A phenylalanine in a loop rich in glycine and lysine is the landmark of this site on FAD synthase from Staphylococcus. The binder is a 69-residue minibinder with three helices. The structures are computed, and so is every effect on binding, with no experiment behind either.

Target sequence: MKVIEVTHPIQSKQYITEDVAMAFGFFDGMHKGHDKVFDILNEIAEARSLKKAVMTFDPHPSVVLNPKRKRTTYLTPLSDKIEKISQHDIDYCIVVNFSSRFANVSVEDFVENYIIKNNVKEVIAGFDFTFGKFGKGNMTVLQEYDAFNTTIVSKQEIENEKISTTSIRQDLINGELQKRMML

Starting binder: MSMAEELRENFLELLKEAEENGEDPEDVPFIFQFALTMMWNRHGDEDMTKEEFENLVEFVEKKFEELEQ

The landmark is target F134. Beside it lies a hydrophobic patch formed by target F26, P61, V64, L65 and F98, with charged D128 and K155 toward the edge. The binder lays its second helix across this surface. Mutations always refer to the binder, and each design is built on and compared with the incumbent, the best design so far.

## Design 1

Problem: How would you describe the predicted impact of N10R/M39H on binding?

Solution: Positive, most likely. On helix 1, N10 hydrogen-bonds to the backbone of target L65. The longer R10 bonds to the backbone of target V64 instead, packs against L65 and keeps the contact with P67. On helix 2, M39 rests on target L183, whereas H39 only grazes target L65. Binder L14 also loses target P67. Arginine's reach may explain the gain, but neither mutation is tested alone. Both are carried forward.

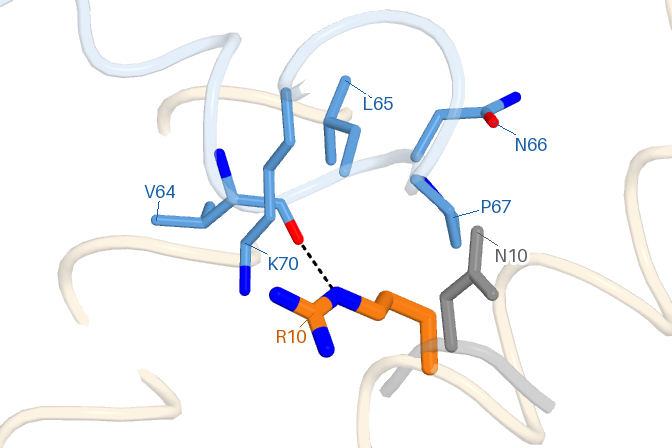
N10R near target V64, L65 and P67, with the old side chain gray, the new one orange and target residues blue. Here and below, any dashes link polar atoms that lie close in one sampled model; the discussion ignores those that don't recur across predictions.

## Design 2

Problem: Does M3F reduce the binder's predicted affinity for the target?

Solution: No, it leaves it about as is. In the incumbent, M3 on helix 1 has no lasting hold on the target, and the aromatic ring finds none either. Binder M38 picks up target P61, to no evident benefit. The incumbent stays.

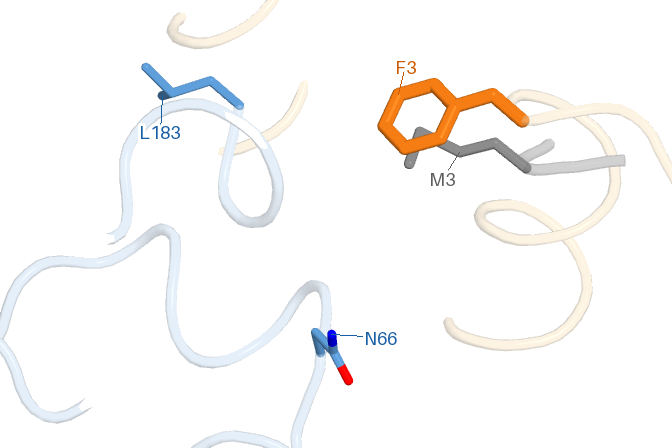
M3F with target N66 and L183.

## Design 3

Problem: Is the V60I variant predicted to bind more strongly than the incumbent?

Solution: No, about equally. Neither valine nor isoleucine at this helix 3 position steadily touches the target, so the extra carbon presumably has nothing to offer the interface. V60I is not kept.

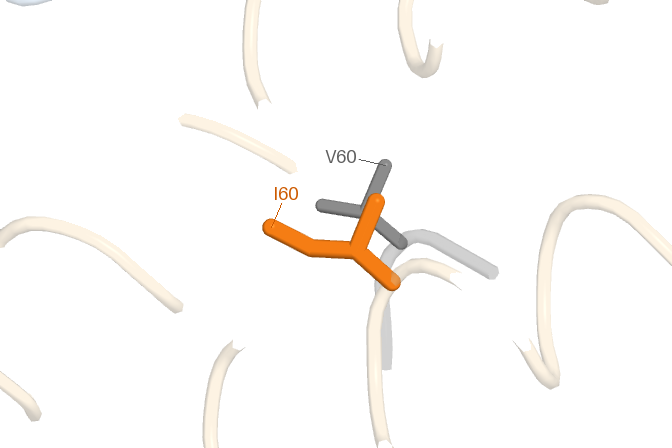
V60I, with no target residue close enough to draw.

## Design 4

Problem: Say whether A35K/E61A hurts or helps predicted binding.

Solution: It hurts badly, and the model cannot place the binder with confidence. In the incumbent, A35 on helix 2 nestles against target P61 and L65, while binder E61 on helix 3 just brushes target K136. A long, charged lysine in that snug nonpolar spot is the likelier culprit, though the pair is not separated. Both are dropped.

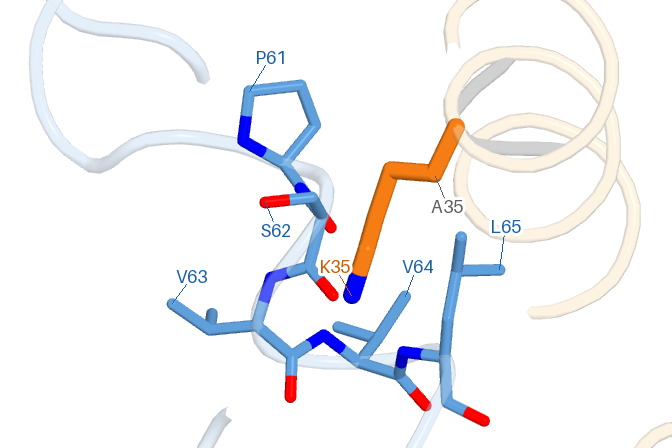
A35K, laid onto the earlier design's pose, with target P61, V64 and L65.

## Design 5

Problem: If L36Y were made, would you expect a stronger or weaker binder?

Solution: Much weaker, by prediction, with no reliable placement. L36 on helix 2 makes only glancing contact with target L65, too little to explain the loss. Perhaps the bulkier tyrosine disturbs the binder's own helix packing. Leucine stays.

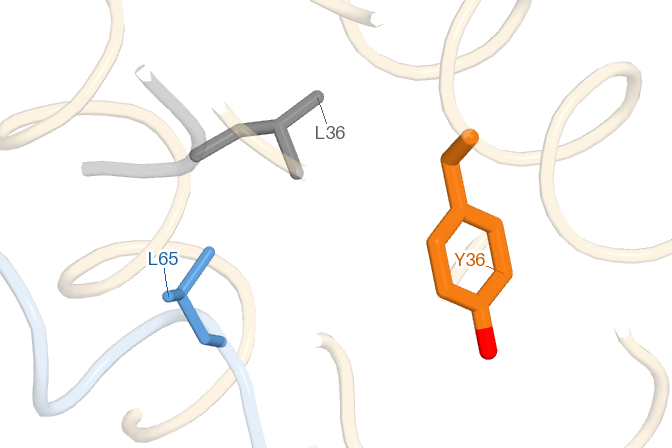
L36Y, laid onto the earlier design's pose, beside target L65.

## Design 6

Problem: What impact is I31F predicted to have on binding?

Solution: Negative, most likely. I31 on helix 2 packs against target V64 and S100, and F31 adds F98 and S99. However, binder R10 loses its hydrogen bond to the target V64 backbone, and binder F34 loses target G132. The ring seems to win its contacts by nudging its neighbours out of place. Isoleucine stays.

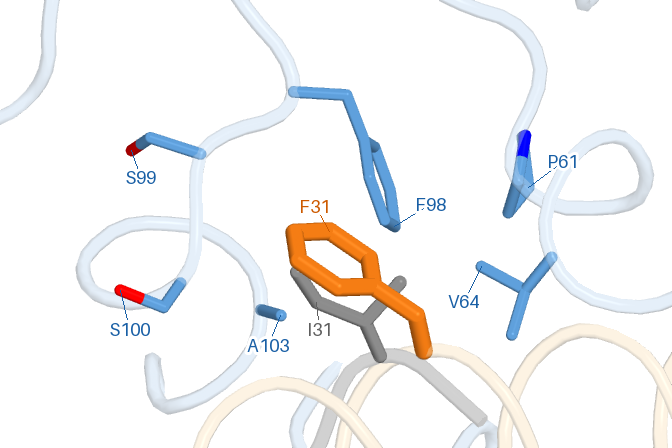
I31F among target V64, F98, S99 and S100.

## Design 7

Problem: Does D47Y/V60I lower the computed affinity?

Solution: No, it stays about level. Loop position 47 and helix 3 position 60 have no steady target contact before or after. Elsewhere, binder E13 gains a salt bridge to target K68 while binder R10 slips off target L65, changes that may offset each other. Neither mutation is kept.

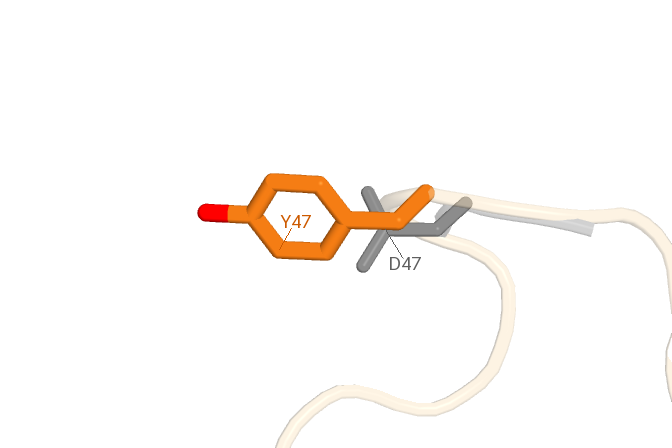
D47Y, with no target residue near enough to appear.

## Design 8

Problem: Is the F30L variant a stronger binder than the incumbent in the model?

Solution: Yes, it is predicted to be stronger. F30 on helix 2 lies against target N104, K133 and F134. L30 keeps these and also meets target S100 and A103. Binder M38 gains target P61, and binder F64 gains target K133. The smaller, branched side chain probably lets the binder settle more closely against the loop. F30L joins the incumbent.

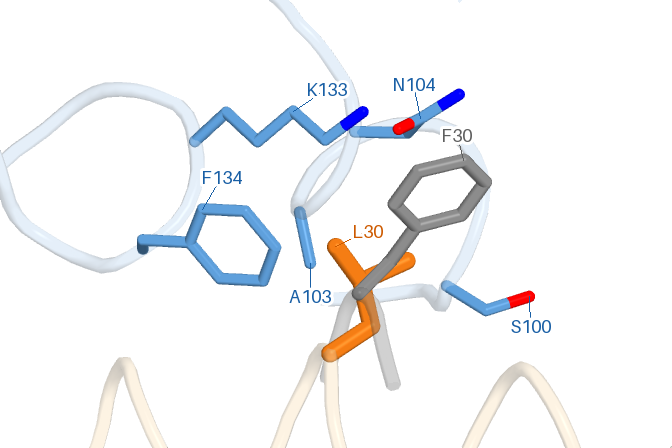
F30L with target S100, A103, N104, K133 and F134.

## Design 9

Problem: Say whether M3K/R42K helps or hurts modelled binding.

Solution: Neither. Position 3 stays clear of the target. On helix 2, R42 both packs against target D128 and forms a salt bridge with it, while K42 keeps only the packing. Binder H39 gains target L65. The bridge appears dispensable in this setting, but the incumbent stands.

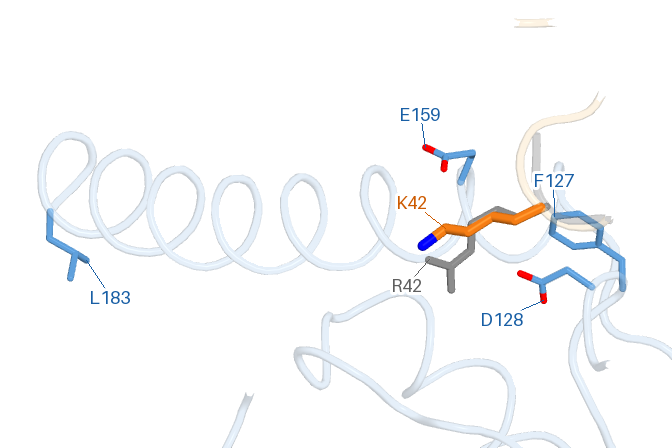
R42K near target F127 and D128.

## Design 10

Problem: With L7W/E46R, would you call the predicted binding stronger or weaker?

Solution: Far weaker, and no dependable pose emerges. In the incumbent, L7 on helix 1 rests on target L65, and loop residue E46 forms a salt bridge with target K155. Tryptophan may crowd the first contact, while arginine would set like charges together at the second. Either could be responsible, and both are discarded.

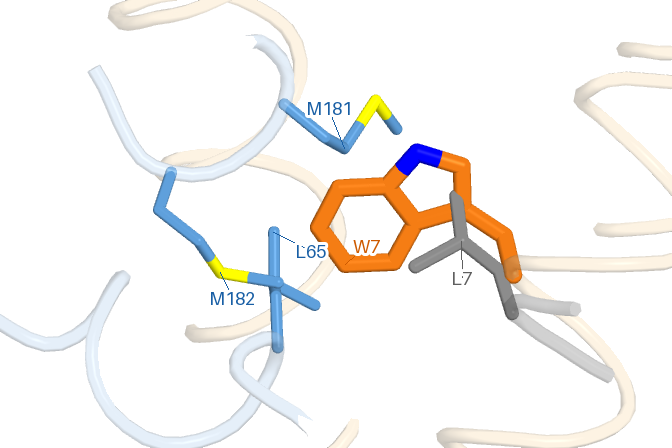
L7W, laid onto the earlier design's pose, with target L65, M181 and M182.

## Design 11

Problem: How would you describe the computed effect of F34S/R42K on binding?

Solution: Negative, most likely. F34, in the middle of helix 2, fills a pocket lined by target F26, P61, F98, T130, F131, G132 and G135. Small, polar S34 only skims part of that region. K42 again lacks the bridge to target D128. Binder M38 trades target H60 for F98, and binder L30 loses target A103. Since R42K is tolerated in design 9, the emptied pocket is the likelier cause. Neither is kept.

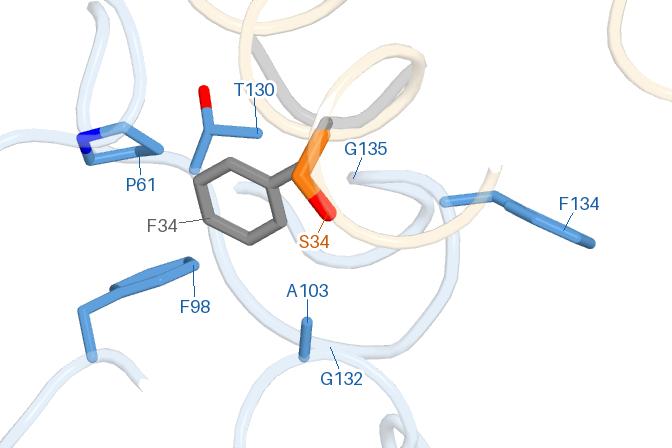
F34S with target P61, F98, T130, G132 and G135.

## Design 12

Problem: Does E17W/N41Y reduce the expected affinity?

Solution: Yes, the predicted drop is steep, and the binder's position becomes uncertain. In the incumbent, E17 on helix 1 forms a salt bridge with target R69. N41 on helix 2 packs against target D128 and hydrogen-bonds to T130. Large aromatics plausibly fit these polar contacts poorly, though the blame cannot be divided. The incumbent stays.

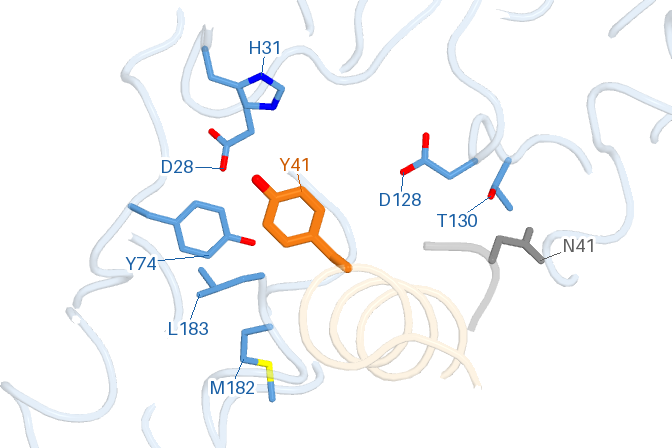
N41Y, laid onto the earlier design's pose, near target D28, D128 and T130.

## Design 13

Problem: Is the D27G/F64Y variant modelled as a stronger binder than the incumbent?

Solution: No, as equivalent. D27 on helix 2 hydrogen-bonds to target S100, which glycine hardly reaches. On helix 3, Y64 retains the packing of binder F64 against target K133 and F134 and adds a hydrogen bond to K133. Binder L30 loses target A103, and binder N41 loses target D128. Gains and losses may cancel, and neither mutation is adopted.

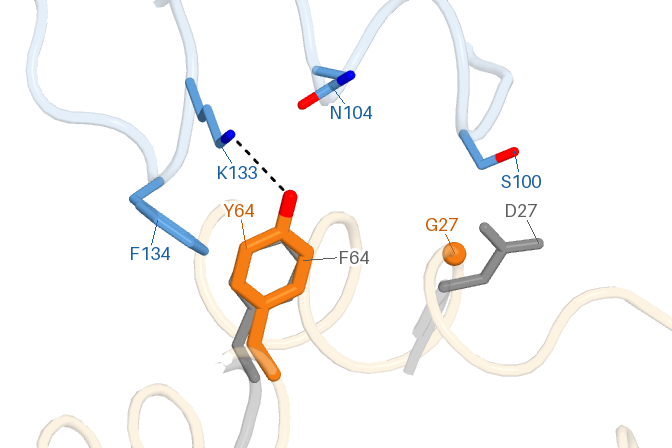
F64Y and D27G with target S100, N104, K133 and F134.

## Design 14

Problem: Say whether Q33G/R42K hurts or helps binding in the prediction.

Solution: It hurts greatly, leaving no trustworthy pose. In the incumbent, Q33 on helix 2 leans on target F134, and R42 pairs with target D128. Glycine removes a side chain and can loosen a helix, while lysine lacks the salt bridge in earlier designs. R42K is tolerated in design 9, so Q33G or the combination may be at fault. The pair is rejected.

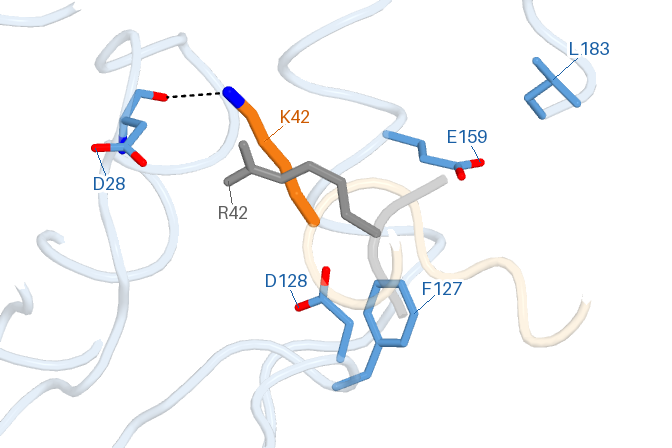
R42K with target D28, F127 and D128.

## Design 15

Problem: If E46R/F64V were made, would you expect stronger or weaker binding?

Solution: Much weaker, as computed, and the binder shifts on the target. R46 loses the salt bridge that E46 makes with target K155. Binder V64 lacks the contacts that the F64 ring makes with target K133 and F134. Binder L30 also loses target A103 and K133, and binder N41 loses target D128. Both designs containing E46R fare badly, which casts suspicion on the charge reversal without isolating it. The incumbent stays.

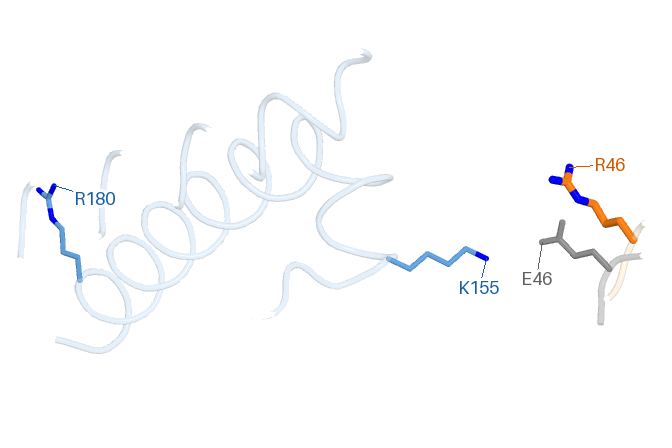
E46R with target K155 and R180.

## Design 16

Problem: How would you describe the modelled impact of E17Q/Q33G on binding?

Solution: Positive, most likely. Q17 gives up the salt bridge to target R69, and G33 scarcely meets target F134, where Q33 packs. Binder E61 now packs against that ring and binder H39 gains target L65, while binder L30 loses target A103. Removing the glutamine may make room for helix 3 to approach, but neither mutation can claim the gain alone. Q33G also appears in design 14, so its effect seems to depend on its partner. Both are carried forward.

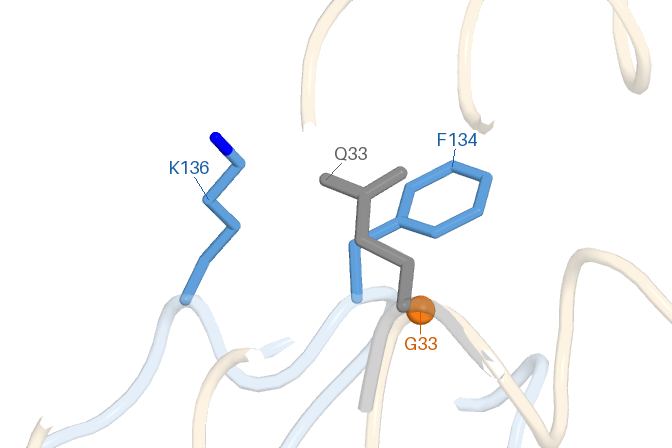
Q33G beside target F134 and K136.

## Design 17

Problem: Does L7K/F32E reduce the binder's predicted affinity?

Solution: Yes, sharply, and the model finds no convincing way to dock it. In the incumbent, L7 on helix 1 and F32 on helix 2 both cover target L65. Two charged side chains probably make poor partners for that leucine, although their separate effects are unknown. Both are dropped.

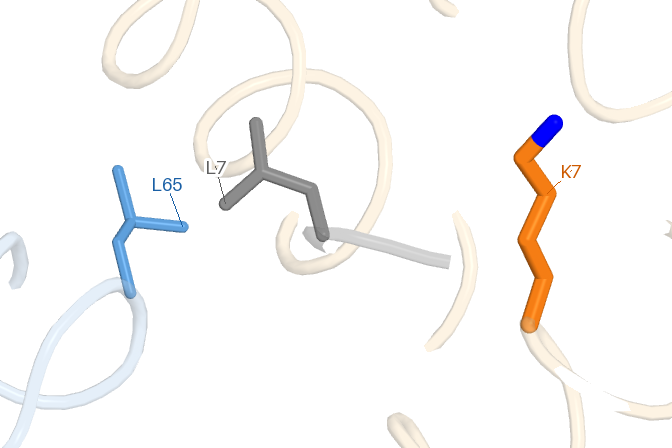
L7K, laid onto the earlier design's pose, beside target L65.

## What the target wants

The best design overall is design 16, carrying N10R/E17Q/F30L/Q33G/M39H. It is predicted to bind far better than the starting binder, with a confidently modelled interface.

Final binder: MSMAEELRERFLELLKQAEENGEDPEDVPLIFGFALTMHWNRHGDEDMTKEEFENLVEFVEKKFEELEQ

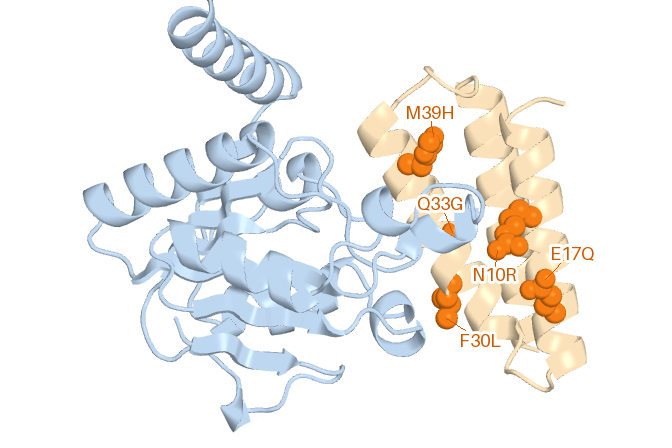
The whole final complex, with the target pale blue, the binder pale orange and the side chains that differ from the start as orange spheres.

The predictions favor a closely fitted hydrophobic face on helix 2. Binder F34 fills the pocket by target F26, P61 and F98, with binder M38 alongside. Leucine is preferred to phenylalanine at binder position 30, and isoleucine to phenylalanine at 31. Small A35 and nonpolar L7 and F32 on the binder cover target L65. An aromatic at binder position 64 suits target K133 and F134.

Polar contacts surround this core in the favored design. Binder R10 and T37 bond to the target backbone at V64 and F134, respectively, and binder N41 bonds to target T130. Acidic binder E46 and E61 meet target K155 and K136. The bonds from binder D27 and R42 look more negotiable, and the changes tried at binder positions 3, 47 and 60 matter little.

The predictions argue against charged replacements at binder positions 7, 32 and 35, bulky aromatics at 7, 31, 36 and 41, much smaller side chains at 34 and 64, and a positive charge at 46. Only the warnings for 31 and 36 rest on single mutations, so the others are inferences from pairs.